# Mutating a nanobody against an Aquimarina metalloprotease

The starting design was a 114-residue nanobody that sat across helices and loops of its target, a matrixin family metalloprotease from Aquimarina.

Target sequence, possibly one domain of the protein: MKKLLLIISILSFLSCSSEEDHSPENIMDMIFVENPERTVKVNIIYVESQDSSDKSSYNLDEKEFINYLNGYYFHRLGIGLEIDESKKLINDELYDLTDNQGSEPSTFFTQSQETYDKDKINIYIIKRSNIRGIAGMGRSQRVLLTDEHLFTSTSPHEIGHALGLFHTHETGNIMSTEEKALRQSFNKEQEEKIKKRIDQINLGS

Starting nanobody: QVQLQESGGGLVQAGGSLRLSCAASGSLSSFYRFGWYRQAPGKQREFVAISIGAGTFYAGSVKGRFTISRDNAKNTVYLQMNSLEPEDTAVYYCNVQDRRGEYWGQGTQVTVSA

Folding the sequences together gives this model.
Amino acid sequence: MKKLLLIISILSFLSCSSEEDHSPENIMDMIFVENPERTVKVNIIYVESQDSSDKSSYNLDEKEFINYLNGYYFHRLGIGLEIDESKKLINDELYDLTDNQGSEPSTFFTQSQETYDKDKINIYIIKRSNIRGIAGMGRSQRVLLTDEHLFTSTSPHEIGHALGLFHTHETGNIMSTEEKALRQSFNKEQEEKIKKRIDQINLGS
Amino acid sequence: QVQLQESGGGLVQAGGSLRLSCAASGSLSSFYRFGWYRQAPGKQREFVAISIGAGTFYAGSVKGRFTISRDNAKNTVYLQMNSLEPEDTAVYYCNVQDRRGEYWGQGTQVTVSA
Repeated sequence: MKKLLLIISILSFLSCSSEEDHSPENIMDMIFVENPERTVKVNIIYVESQDSSDKSSYNLDEKEFINYLNGYYFHRLGIGLEIDESKKLINDELYDLTDNQGSEPSTFFTQSQETYDKDKINIYIIKRSNIRGIAGMGRSQRVLLTDEHLFTSTSPHEIGHALGLFHTHETGNIMSTEEKALRQSFNKEQEEKIKKRIDQINLGS
Repeated sequence: QVQLQESGGGLVQAGGSLRLSCAASGSLSSFYRFGWYRQAPGKQREFVAISIGAGTFYAGSVKGRFTISRDNAKNTVYLQMNSLEPEDTAVYYCNVQDRRGEYWGQGTQVTVSA
């Protein structure tokens, strides 16, 4: 039997709870579990240009990012993401990724090999994307995210892909291709698939 | 369709403060995510702050200096900016999200002089 210990972060208590009776549905409350049943390590890889004059300054607070992911999407499943390493990858092709008629995933796989760690989820952050309508990519323990979309539903969506999930049409589902603004949760089948994948990742360590 | 109007930008000396406002045409209480982004000339738009439910999150360069908040009675989202630095110079954009979509304002200029 899984135990879910609900811990509301200090940041979330600033709201007056007595007035929440008149607020919209409280779907996006943060939930933290003290000892998640499963954990998986995450590397953050900042993609930089080889041209020093074009060097980006990434502005991410990694603790804020991991708390966002865990608090809204993963701790409620009994899964804890833990940042292990932060690295740089100097790679012009990823840094200035362009629309390549569907070859973008192959480019990502090829150009991420230097920093790929099979025992972790590898999150690559680029400053921008020239790909129309794409805020990120995920597959095979690799996630590519644009800086501007880190604190959106794109992040858990691409992590879902990296952990073996496919698209669905279920409204409100993180993996839905419909109405991205409504993405809030994984379903139970997806939860079990994610957990099995995390167990495989951890076993191979 | 939701309309957003930012205001409160302007010219301020380093070390000063500004409060940005984002007035929404619809009920703010129907939004579950609202935030601020900024774009300096010649640079990519970058994350500044978001509020999701009771949680708030900040970019590393502004944490401790900026505070996102809202007033549901006024249908307004705020960004309180303290201890401003020249590097904070940018156009600031309000962003809100409800069950139907994501909405952006037109932006307000903030200029911080040395």

Residues are numbered sequentially along each chain, not by an antibody scheme. The nanobody's second complementarity-determining region (CDR2) lay against the target's aromatic Tyr68, Tyr72 and Phe151. CDR1 and CDR3 reached the area around target Ala181, while the framework made salt bridges to target Asp61, Glu64, Lys127 and Glu148.

All structures and outcomes here were computed, not measured. Each variant was made from the best nanobody so far, the incumbent, and compared with it.

## Valine in place of Tyr32, asparagine in place of Arg100

With valine at 32 and asparagine at 100, the predicted grip on the target was tighter than before. In CDR1, Tyr32 had rested against target Met28 and Ala181 and hydrogen-bonded to the latter's backbone; valine only grazed Ala181. Position 100 in CDR3 made no lasting contact in either form. Nanobody Arg33 also lost its hydrogen bond to the backbone of target Phe151. These losses did not explain the gain, and neither mutation could be credited alone. Both were carried forward.

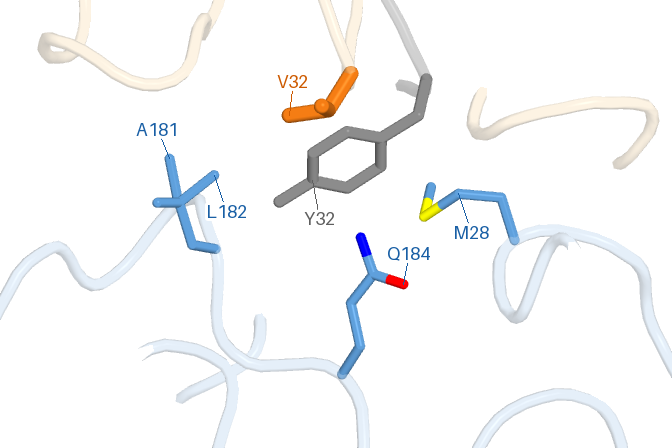
Valine (orange) in place of Tyr32 (gray), with target Met28, Ala181 and Leu182 (blue). Throughout, dashed lines are the polar contacts of just the one model drawn; the discussion ignores those that don't recur across predictions.

## Methionine in place of Gly53, tryptophan in place of Tyr58

Methionine at 53 with tryptophan at 58 produced much weaker predicted binding. In CDR2, Gly53 had lacked a steady partner, and Tyr58 had only brushed target Asp61 and Glu64. The variant could not be placed reliably on the target, perhaps because added bulk at either position disturbed the loop.

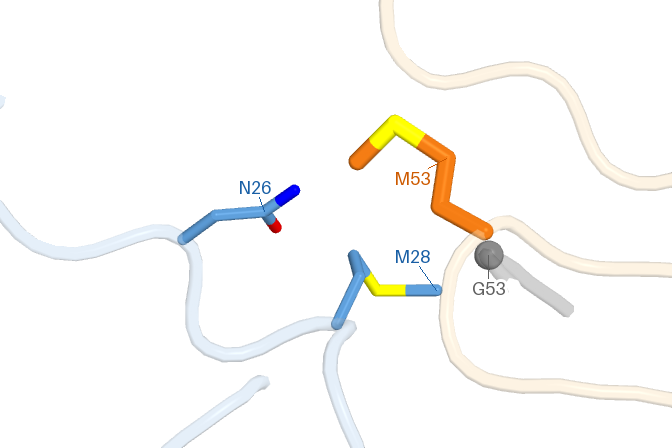
Methionine in place of Gly53, overlaid on the incumbent's pose, with target Asn26 and Met28.

## Glutamate in place of Gly53

The Glu53 variant fell far short of the incumbent in predicted binding. It too had no dependable pose. Since glycine made no steady contact, its value may have lain in its small size or the backbone shapes it allows.

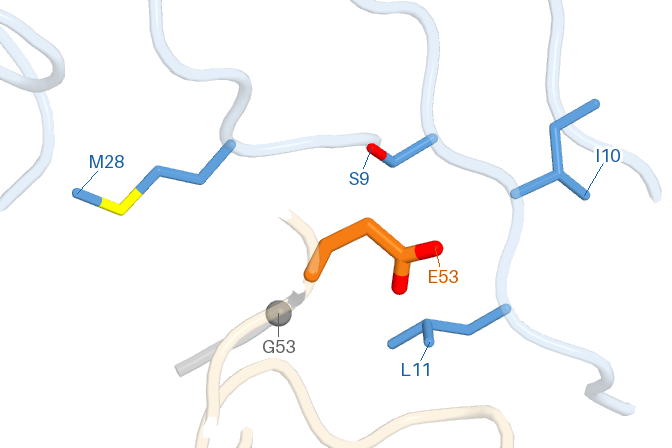
Glutamate in place of Gly53, with target Ser9, Ile10, Leu11 and Met28.

## Glutamate in place of Phe57, phenylalanine in place of Tyr58

Glutamate at 57 with phenylalanine at 58 appeared highly detrimental to modelled binding. Phe57 of CDR2 had nestled among target Met30, Glu64, Tyr68, Tyr72 and Phe151. The variant's placement was uncertain, but a carboxylate would plausibly suit this largely nonpolar pocket poorly, especially beside another glutamate. The effect of removing the Tyr58 hydroxyl could not be separated.

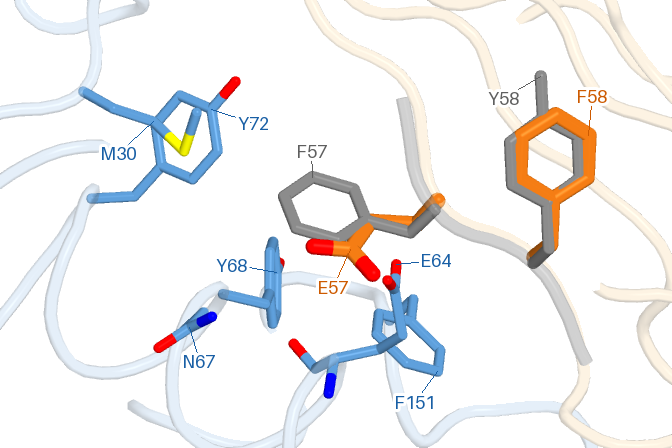
Glutamate and phenylalanine in place of Phe57 and Tyr58, overlaid on the incumbent's pose, with target Glu64, Tyr68, Tyr72 and Phe151.

## Methionine in place of Gly55, leucine in place of Phe57

Methionine at 55 with leucine at 57 was predicted to impair binding severely. The backbone of Gly55, in CDR2, had hydrogen-bonded to target Tyr72. No convincing complex emerged: methionine may have distorted that backbone, leucine may have filled the aromatic pocket poorly, or both.

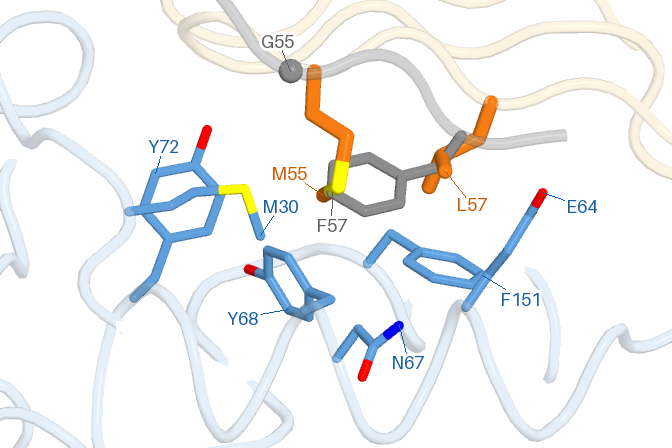
Methionine and leucine in place of Gly55 and Phe57, with target Met30, Tyr68, Tyr72 and Phe151.

## Threonine in place of Ile52

The Thr52 variant's predicted grip was far looser than the incumbent's. In CDR2, Ile52 had leaned on target Tyr68 and Tyr72, its backbone hydrogen-bonding to Tyr72. Threonine, shorter and more polar, presumably offered those rings too little surface, though there was no trustworthy pose to confirm this.

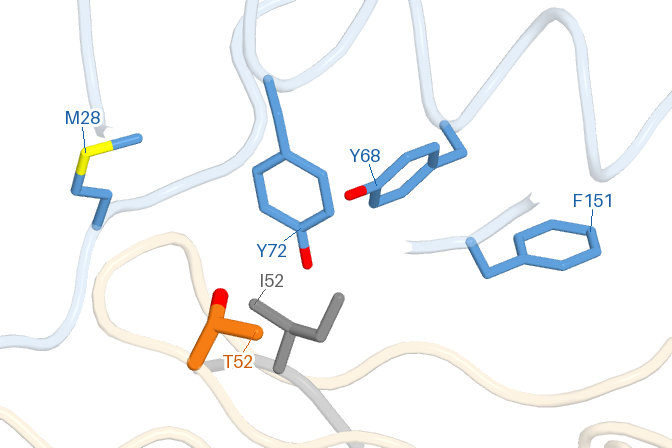
Threonine in place of Ile52, with target Met28, Tyr68, Tyr72 and Phe151.

## Lysine in place of Ile52

Lysine at 52 produced tighter predicted binding. It gave up the contact with target Tyr68 but kept both the packing and the backbone hydrogen bond with Tyr72. Elsewhere, the backbone of nanobody Tyr58 gained a hydrogen bond to target Glu64, and framework Gln44 regained a contact with target Lys127 lost in the first variant. Unlike threonine, lysine has a long hydrocarbon stem, which may have lain against the ring while leaving the charge exposed. This variant became the incumbent.

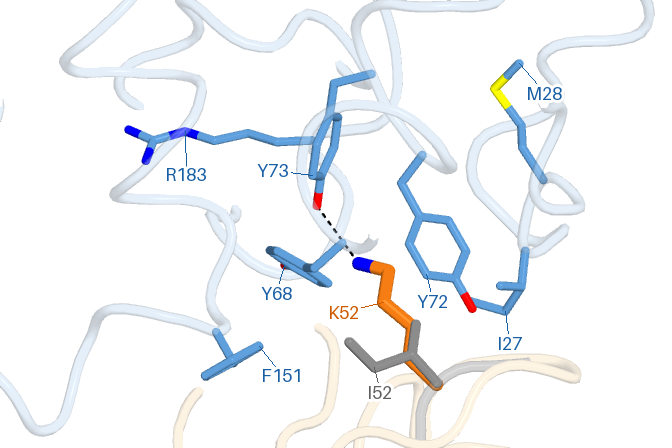
Lysine in place of Ile52, with target Tyr68, Tyr72, Tyr73 and Phe151.

## Aspartate in place of Arg99

The Asp99 variant greatly underperformed the incumbent in computed binding. Arg99 of CDR3 had lain against target Leu182, whereas the variant found no well-defined position. A short, acidic side chain was probably a poor substitute for arginine's reach or positive charge.

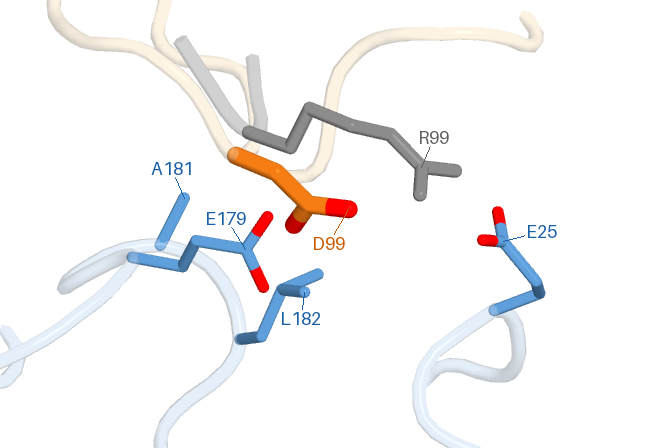
Aspartate in place of Arg99, overlaid on the incumbent's pose, with target Glu25, Glu179 and Leu182.

## Phenylalanine in place of Arg33, leucine in place of Arg99

Phenylalanine at 33 with leucine at 99 appeared strongly detrimental to predicted binding. Arg33 of CDR1 had skimmed target Phe151 and Thr152; phenylalanine skimmed only Phe151. Leucine preserved the contact with target Leu182, but nanobody Gln97 no longer pressed on target Ala181, and the bond from Tyr58 to target Glu64 disappeared. Removing two positive charges may have mattered, though neither mutation could be blamed alone.

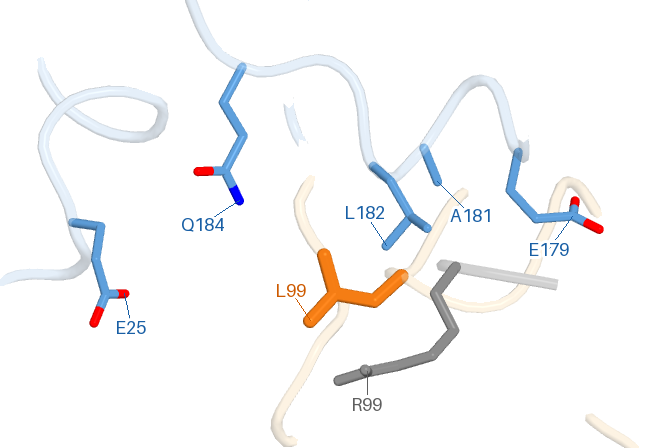
Leucine in place of Arg99, with target Glu25, Glu179, Ala181 and Leu182.

## Valine in place of Phe57

Valine at 57 was predicted to impair binding greatly. The incumbent's ring had touched target Met30, Glu64, Asn67, Tyr68, Tyr72 and Phe151. With small, branched valine there was no reliable pose, suggesting that nonpolar character alone could not satisfy this pocket.

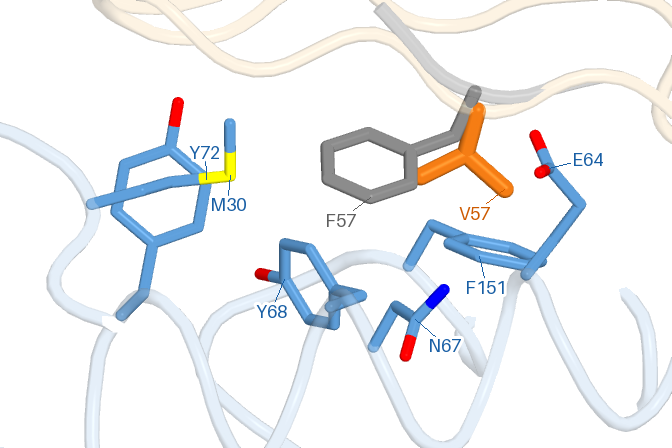
Valine in place of Phe57, overlaid on the incumbent's pose, with target Met30, Tyr68, Tyr72 and Phe151.

## Tyrosine in place of Phe57

The Tyr57 variant's modelled grip was much looser than the incumbent's. Tyrosine kept the ring and added only a hydroxyl, yet the nanobody's placement became uncertain. The pocket may have lacked room or a hydrogen-bonding partner for that group.

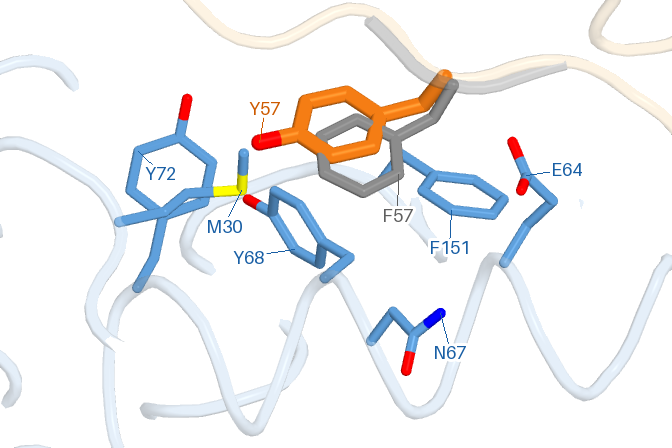
Tyrosine in place of Phe57, overlaid on the incumbent's pose, with target Glu64, Asn67, Tyr68 and Tyr72.

## Arginine in place of Tyr58

Arginine at 58 produced weaker predicted binding. The backbone hydrogen bond to target Glu64 survived, but framework Lys63 lost its packing against that residue. The new side chain may thus have unsettled a nearby contact.

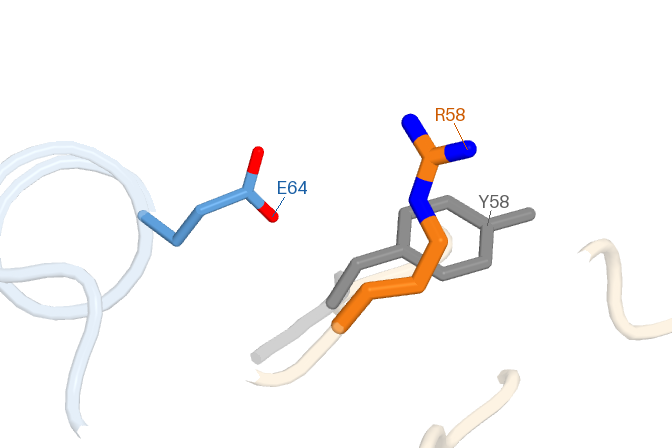
Arginine in place of Tyr58, with target Glu64.

## Tyrosine in place of Gly55

The Tyr55 variant's predicted binding trailed the incumbent's by a wide margin. The new ring reached target Met30, but the backbone hydrogen bonds from position 55 to target Tyr72 and from Tyr58 to target Glu64 were both lost. The extra packing apparently could not repay a disturbed CDR2 backbone.

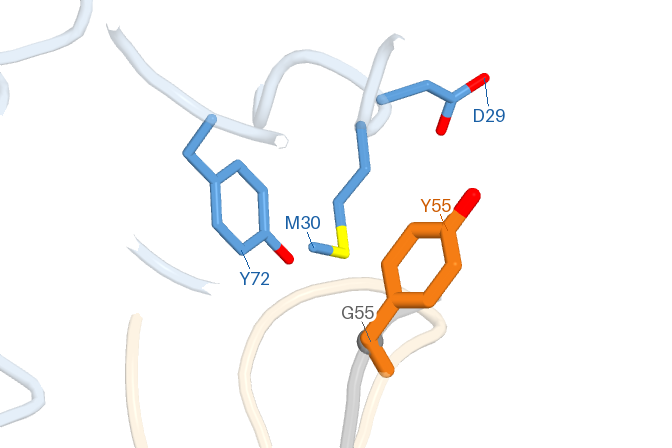
Tyrosine in place of Gly55, with target Asp29, Met30 and Tyr72.

## Histidine in place of Arg99

Histidine at 99 appeared very detrimental to computed binding. No credible pose remained to show whether it reached target Leu182 as arginine had. Histidine is shorter and mostly neutral, so length, charge or both may again have mattered.

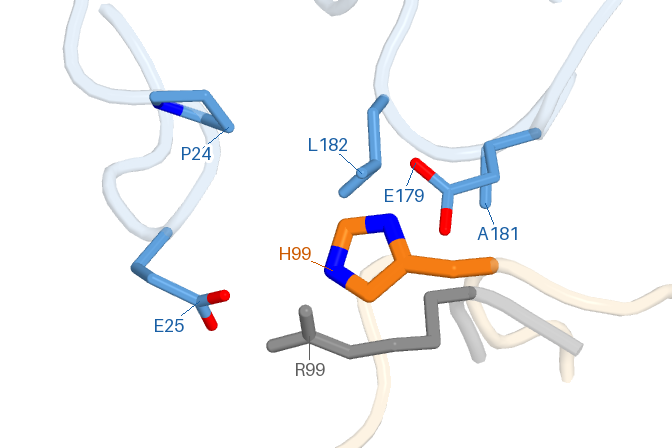
Histidine in place of Arg99, overlaid on the incumbent's pose, with target Glu25, Glu179 and Leu182.

## Leucine in place of Ala59, phenylalanine in place of Gln97

Leucine at 59 with phenylalanine at 97 was predicted to impair binding. In CDR2, leucine pressed against target Asn59, which alanine had scarcely reached, while in CDR3 phenylalanine kept glutamine's contact with target Ala181. Framework Ser61 traded its hydrogen bonds to target Asn59 for simple packing. That exchange may have caused the decline, although the two mutations were not tested separately.

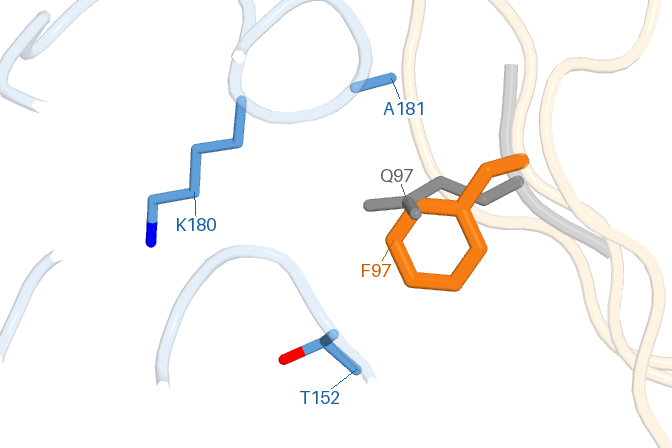
Phenylalanine in place of Gln97, with target Thr152, Lys180 and Ala181.

## The resulting design and the target's preferences

The best design carried valine in place of Tyr32, lysine in place of Ile52 and asparagine in place of Arg100. Its predicted binding was far better than the starting design's, and its interface was modelled with confidence.

Final nanobody: QVQLQESGGGLVQAGGSLRLSCAASGSLSSFVRFGWYRQAPGKQREFVAISKGAGTFYAGSVKGRFTISRDNAKNTVYLQMNSLEPEDTAVYYCNVQDRNGEYWGQGTQVTVSA

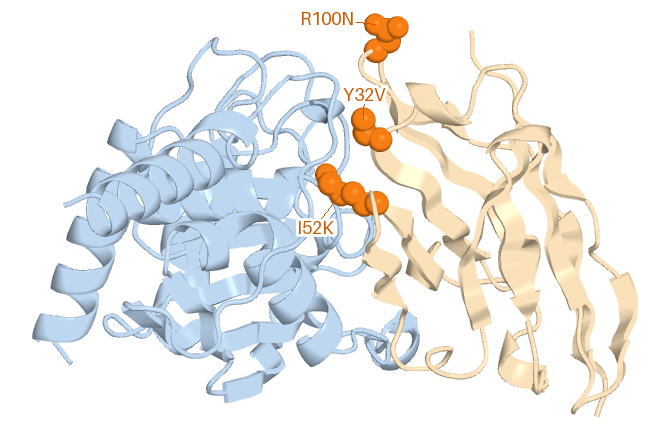
The final complex, with the target pale blue, the nanobody pale orange, and its Val32, Lys52 and Asn100 side chains as orange spheres.

The predictions favored an interface centred on CDR2. Phenylalanine at 57 suited the target's aromatic pocket, and a long side chain at 52, with lysine the best tried, suited target Tyr72. They also favored glycine at 53 and 55 and tyrosine at 58, plausibly to preserve the loop's backbone hydrogen bonds. Outside CDR2, arginine was preferred at 99, against target Leu182. Val32, which finally rested on target Ile27 and Ala181, was supported only together with Asn100.

The framework supplied further contacts, untested by mutation: Phe47 against target Phe151, Arg45 paired with target Glu148, Lys63 with target Asp61 and Glu64, and Gly60 and Ser61 hydrogen-bonded to target Asn59. The predictions argued against replacing the two CDR2 glycines with large residues, shrinking or adding polarity to Phe57, shortening the side chains at 52 and 99, and gaining new packing at the expense of existing hydrogen bonds.